# A minibinder for an NBR1-Ig-like domain

The target was an NBR1-Ig-like domain-containing protein from Thermomonosporaceae.

Target sequence: MRASNPPAAPPRHRGDAATFIADITLPDCTRVGTGKTVTKVWRLKNSGKVPWEGYSLRRIDVPQRADQCQTISDVPIDDTRPGKMVDIRTDITTPRKPGLCYVRFKMVDASGKVAFPGSRPVNFQIIVQ

Starting binder sequence: DEETLKIFKTDDGYLIVTLTKFKNGTANLSINIVRNGDAAFKIDIPFSRRRSKEEVRRRLLRELGHIVKPKELEKVFKIIEQ

Folding the sequences together gives this model.
Amino acid sequence: MRASNPPAAPPRHRGDAATFIADITLPDCTRVGTGKTVTKVWRLKNSGKVPWEGYSLRRIDVPQRADQCQTISDVPIDDTRPGKMVDIRTDITTPRKPGLCYVRFKMVDASGKVAFPGSRPVNFQIIVQ
Amino acid sequence: DEETLKIFKTDDGYLIVTLTKFKNGTANLSINIVRNGDAAFKIDIPFSRRRSKEEVRRRLLRELGHIVKPKELEKVFKIIEQ
């Protein structure tokens, strides 16, 4: 009998929901030179009933090793009403060593608690060469 | 829940392995493959951790044996056996 994943844990706030819309910049496998700073932009939608106020994308791939892409730890999310989209921007600084940067983030509320513990992380995946 | 992420360099790219262990005794294996800088190949393989290691190995061989090289498959299995 094939196993299935358990139901996703509910959102921290009843009625909260997020939908990933697009990688506006730096789609998966984008090539970026070593030692460069580029801007990542994700587009998400507040697809729930809870206004997002003081929310951030928190990097979960920590500590940031020197051979990985460097980012700030908490990427602020502009206040976003239910039904609205938001573009979330952060700078990525590539290491001097070629390789793959695969970095994951989870959305946290204003108190710093994970908003969607049952959801897949938001990420970027770029090839440094 | 417990998550493990490993990234391996391969001959033509990268192999990204994510293992999520759930409280209910199941797991999800996510395989993401980068080849020659081109579109990632992604597959999710849920499985029960209550099954024997031999059963899990046979399942992984069936699901992944045509996608990854034998050396790479052994790396995946070692992640699951930790």

All structures and effects on binding described here were computed predictions, and none was measured.

## The binder's first strand and other sheet contacts

With N24K, the binder's predicted affinity fell sharply. Asn24, in a binder loop, had only grazed the target's Pro6, and the lysine variant could not be placed reliably on the target. So faint a contact did not explain the loss.

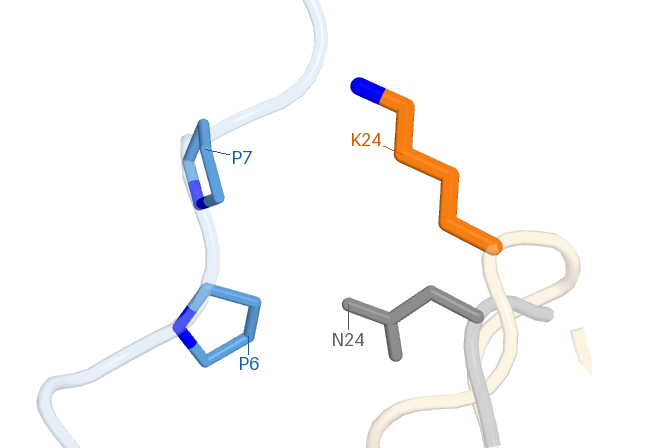
N24K near target Pro6 and Pro7, with the old side chain in gray, the new one in orange and target residues in blue. Each close-up shows one of several predicted models, with close polar atoms joined by dashes; the description keeps to bonds found in a majority of the models.

Carrying F22L, the binder was predicted to bind less readily. Phe22, on its second strand, had rested against target Pro6, and the variant's position was uncertain. Proline stacks well against aromatic rings, a surface that leucine probably could not replace.

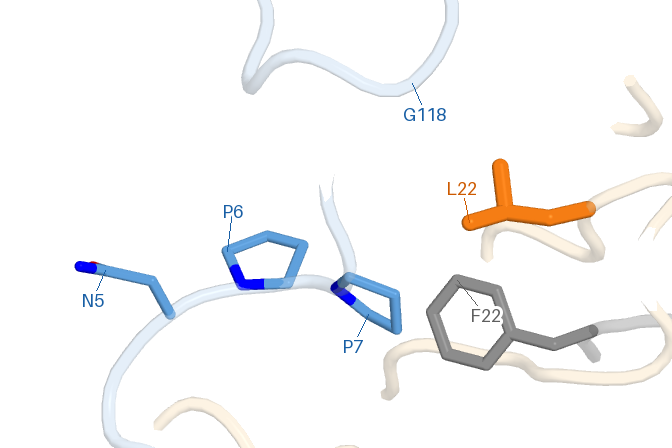
F22L with target Asn5, Pro6, Pro7 and Gly118.

Once I7L, D44E and P46L were in the sequence, expected affinity was much lower. In the baseline, binder Ile7 lay against target Leu100, Asp44 formed a salt bridge with Arg120, and Pro46 sat on Ala3 and Ser4. No dependable arrangement emerged, and the loss could not be assigned to one substitution.

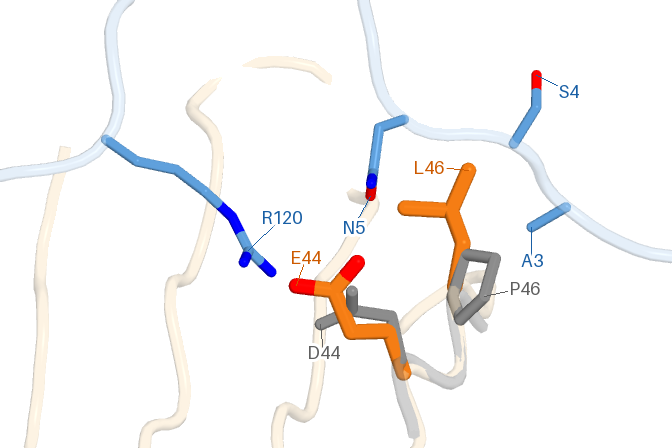
D44E and P46L overlaid on the earlier pose, with target Ala3, Ser4, Asn5 and Arg120.

Following I7M alone, the modelled complex was far less stable, and its geometry was uncertain. Both replacements tried for binder Ile7 were hydrophobic but lacked its β-branch, which suggested that shape mattered on this first strand, opposite target Leu100.

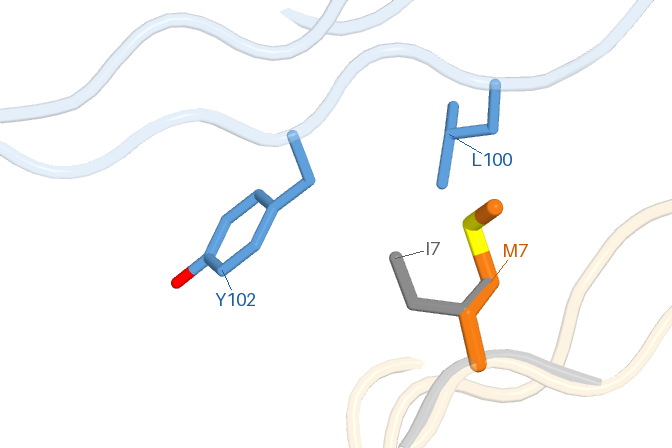
I7M overlaid on the earlier pose, with target Leu100 and Tyr102.

For L5M, N28L and N36D together, the prediction was a large decrease in binding. Binder Leu5 had contacted target Tyr102 and Arg104, Asn28 had hydrogen-bonded to Asn5, and Asn36 had shared a backbone hydrogen bond with Arg31. The variant had no trustworthy placement, so the fate of each contact was unknown.

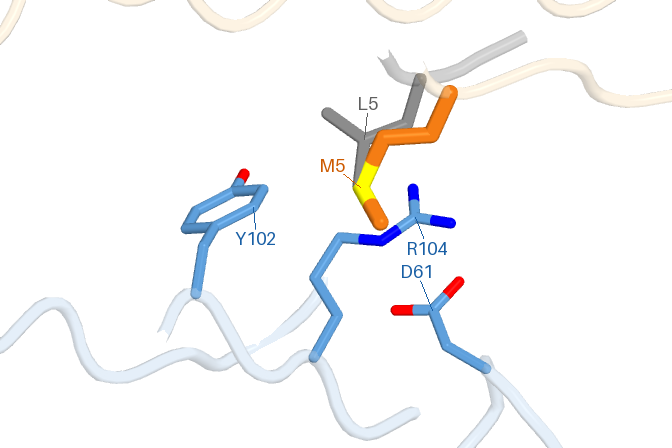
L5M with target Asp61, Tyr102 and Arg104.

The E3R variant was predicted to engage the target much less strongly than the baseline. Binder Glu3 had formed a salt bridge with target Arg104. The reversal presumably turned attraction into repulsion, although the complex was too uncertain to show this.

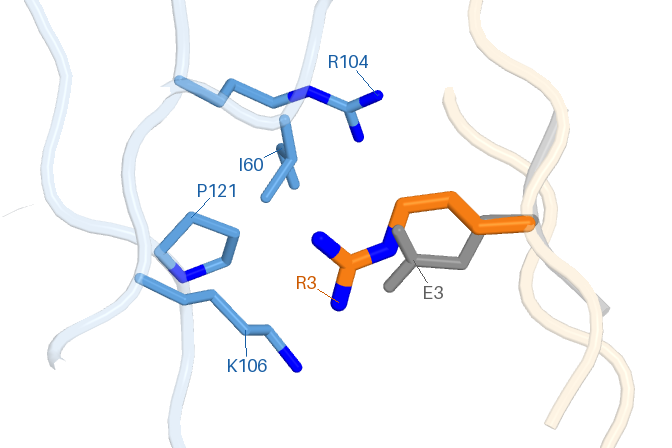
E3R overlaid on the earlier pose, with target Ile60, Arg104, Lys106 and Pro121.

With L5G, computed affinity dropped steeply, and the binder found no well-defined position. Glycine removed the side chain that had covered target Tyr102 and Arg104, and may also have loosened the first strand. The starting design remained the baseline.

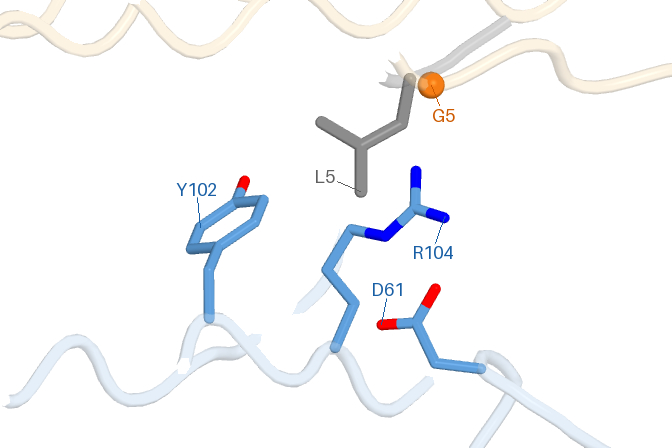
L5G with target Asp61, Tyr102 and Arg104.

## The third strand and the loop beyond it

Bearing S30Y, the binder was predicted to bind much more readily. Ser30, on its third strand, had scarcely reached target Arg120, whereas tyrosine lay against it. An aromatic ring suits arginine's flat, charged end, which plausibly accounted for the gain. The binder also shifted, and its Leu5 traded contact with target Arg104 for Asp61. This variant became the baseline.

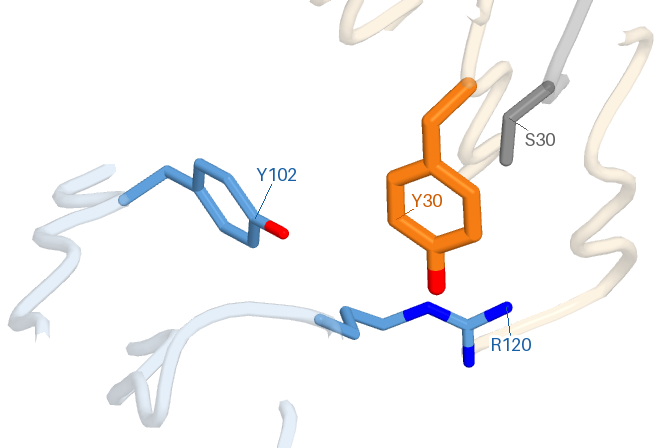
S30Y with target Tyr102 and Arg120.

Once A39P and R59Q were added, expected affinity was higher. In the binder's loop, Pro39 settled against target Cys29, which alanine had only brushed. Helix position 59 had no lasting contact in either baseline or variant. Elsewhere, binder Leu5 returned from Asp61 to Arg104, Asn28 regained its hydrogen bond to Asn5, and Pro46 met Ser4, while Glu3 lost a salt bridge to Lys106. Proline may have added surface or stiffened the loop, but its share was not isolated. Both substitutions were kept.

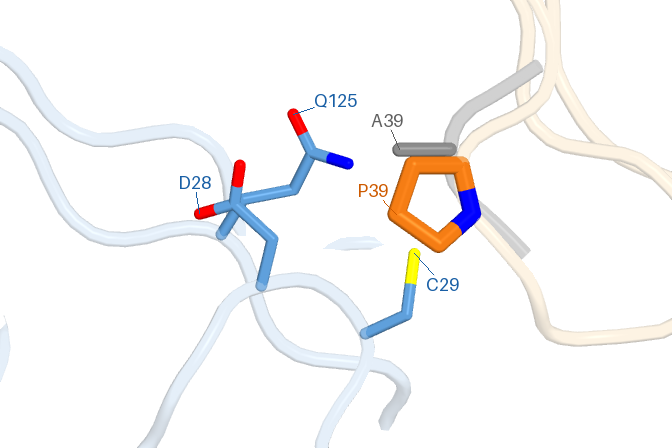
A39P with target Asp28, Cys29 and Gln125.

Following G37D and D44N, the modelled complex was much less stable and could not be positioned reliably. Binder Gly37 had lightly touched target Cys29, Arg31 and Ile127, while Asp44 had paired with Arg120. Neutral asparagine cannot form that salt bridge, a possible cause that could not be separated from the loop change.

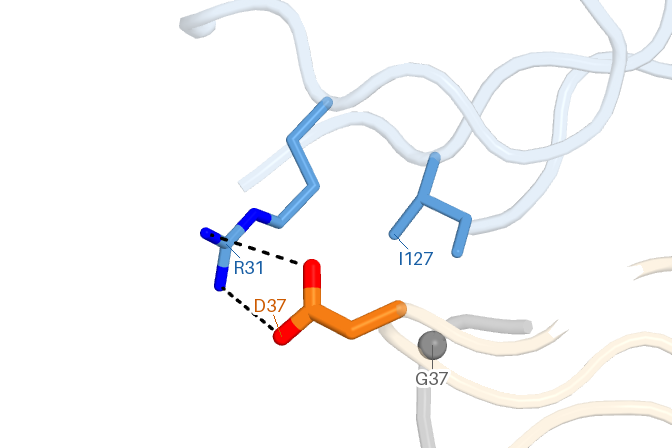
G37D with target Arg31 and Ile127.

For T26I, the prediction was a decrease in binding. Thr26, on the binder's third strand, had skimmed target Ala3, Ser4 and Pro6. Isoleucine reached Pro7, but binder Asn28 and Pro46 both stopped packing against Asn5. In this setting, the new contact apparently did not repay those losses.

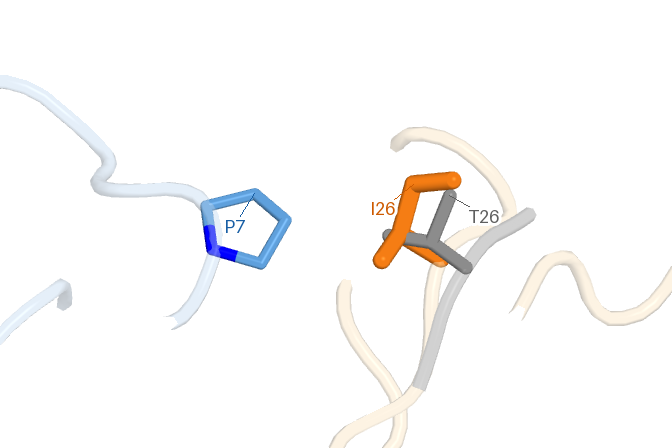
T26I beside target Pro7, with the old binder overlaid on the new pose.

The variant combining N28M, G37D and S48P was predicted to engage the target far less strongly than the baseline. Binder Met28 gave up asparagine's hydrogen bond to target Asn5 and merely grazed Pro6. Neither Asp37 nor Pro48, which replaced a serine near target Ala3, found a steady partner. As the binder shifted, its Val34 gained Leu100 and Ile127, but Phe22 left Pro6 and Pro39 left Cys29. A weaker hold on the target's N-terminal loop may have contributed.

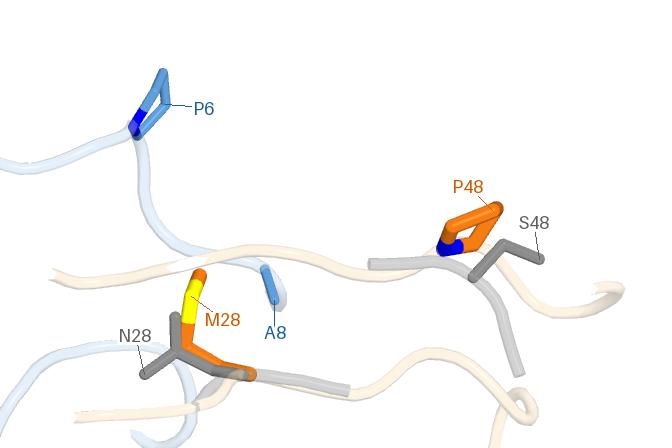
N28M and S48P with target Pro6 and Ala8, the old binder overlaid on the new pose.

## The helix and the second and fourth strands

With E55K, predicted affinity fell. Neither glutamate nor lysine made sustained target contact from this position in the binder's helix, so the contacts offered no explanation.

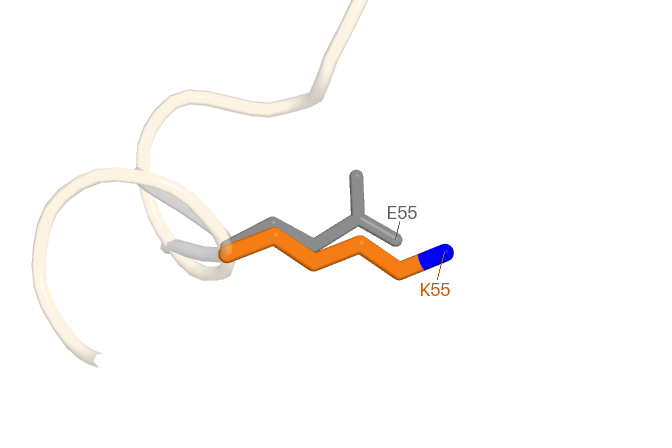
E55K, with the old binder overlaid on the new pose and no target residue close enough to draw.

Carrying Y14D and R51E, the binder was expected to bind much less readily. Its Tyr14, on the second strand, had covered target Gly99 and Leu100, while loop residue Arg51 had only skimmed Met1. No convincing complex emerged. A small, charged aspartate seemed ill suited to that nonpolar patch, although the substitutions were not tested separately.

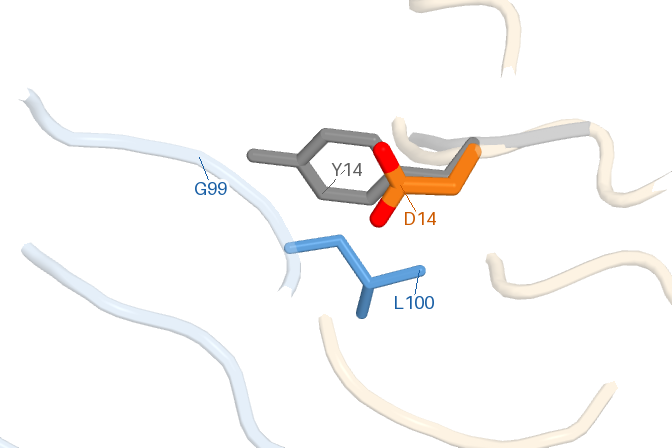
Y14D overlaid on the earlier pose, with target Gly99 and Leu100.

Once D44G and F47R were in the fourth strand, computed affinity was much lower. Binder Gly44 lost the salt bridge to target Arg120 and just reached Ala3, while Arg47 lost phenylalanine's faint contact with Ala3. The binder moved, its Phe22 leaving Pro6 for Ala8 and Gly118, and its Glu3 pairing with Lys106. Every variant that replaced Asp44 had fared much worse, which hinted at its importance, though each carried other substitutions.

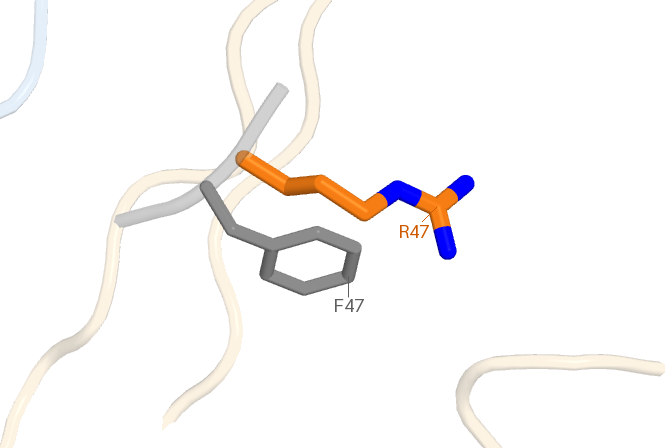
F47R, with the old binder overlaid on the new pose and no target residue within drawing range.

Following Y14W, T26I and G37D, the modelled complex was more stable. Binder Trp14 kept target Gly99 and Leu100 and extended to Ile127, Asp37 formed a salt bridge with Arg31, and Ile26 only brushed the N-terminal loop. Binder Ile7 gained Tyr102, and Val34 gained Leu100 and Gln125. Contacts lapsed between binder Leu5 and Arg104, Pro39 and Cys29, and Pro46 and Asn5.

The larger ring and new charge pair were plausible contributors, but neither was isolated. T26I alone had been unfavorable, and G37D had appeared in poorer variants, so their effects may have depended on context. All three substitutions entered the baseline.

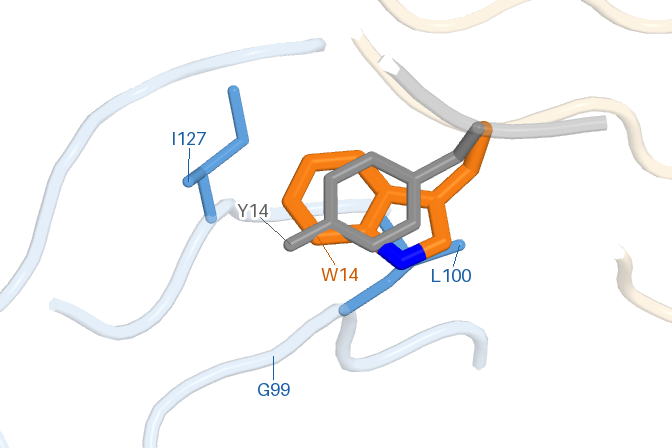
Y14W with target Gly99, Leu100 and Ile127.

For E3D, T20E and R57K together, the prediction was weaker binding. Binder Asp3 kept the salt bridge to target Arg104 but sat near the like-charged Asp61. Glu20 brushed Arg104, Lys106, Ser119 and Pro121, where threonine had made no steady contact, and helix position 57 stayed out of contact. The pose changed: binder Phe22 moved from Pro6 to Ala8 and Gly118, and Asn24 hydrogen-bonded to the Ala8 backbone. Meanwhile, Val34 lost Gln125 and Asp37 lost Arg31. Repulsion and lost contacts may have outweighed the additions, and the baseline stayed unchanged.

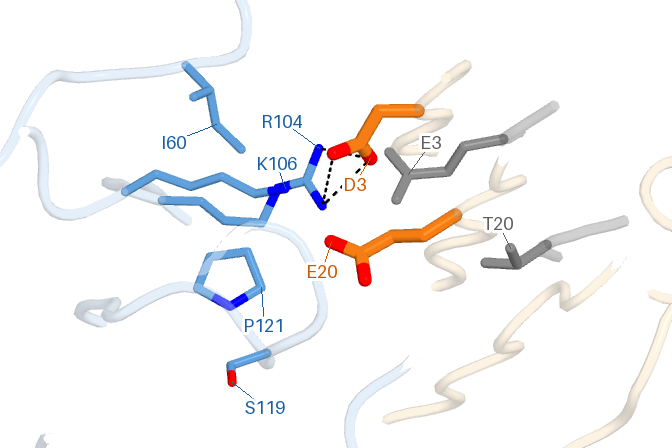
E3D and T20E with target Ile60, Arg104, Lys106, Ser119 and Pro121.

## What the predictions favored

The best design carried Y14W, T26I, S30Y, G37D, A39P and R59Q. Its interface was modelled with confidence, and it was predicted to bind far better than the starting design.

Final binder sequence: DEETLKIFKTDDGWLIVTLTKFKNGIANLYINIVRNDDPAFKIDIPFSRRRSKEEVRRQLLRELGHIVKPKELEKVFKIIEQ

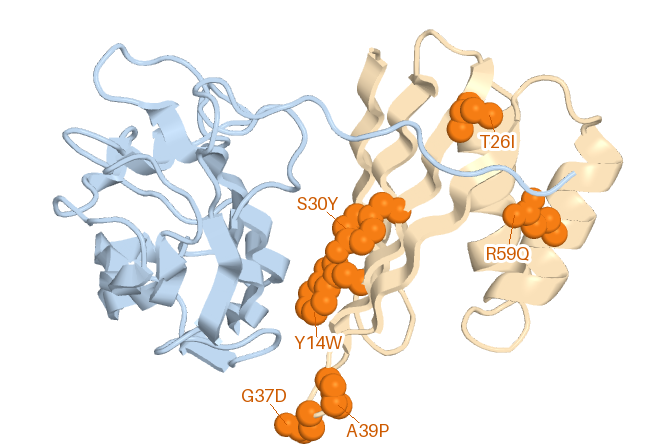
The final complex, with the target in pale blue, the binder in pale orange and side chains that differ from the start as orange spheres.

The predictions favored well-fitted hydrophobic cover for the target's Gly99, Leu100, Tyr102 and Ile127, supplied by binder Leu5, Ile7, Trp14, Ile16 and Val34. They also favored aromatic rings at binder position 22, against target Pro6, and at position 30, against Arg120. The tyrosine at 30 gave the clearest gain from a single substitution.

Around these, the favored design matched target Arg104, Arg31 and Arg120 with the acidic Glu3, Asp37 and Asp44, and target Asp28 with Lys42. Binder Asn28 and Asn32 offered hydrogen bonds to Asn5 and Gln125, while Pro46 rested on Ala3 and Ser4.

The predictions argued against a positive charge at binder position 3, glycine at 5, methionine at 7, leucine at 22, and lysine at 24 or 55. On weaker evidence from combined substitutions, they also discouraged replacing Asn28 or Asp44, or putting an acid at position 14, opposite the target's nonpolar patch.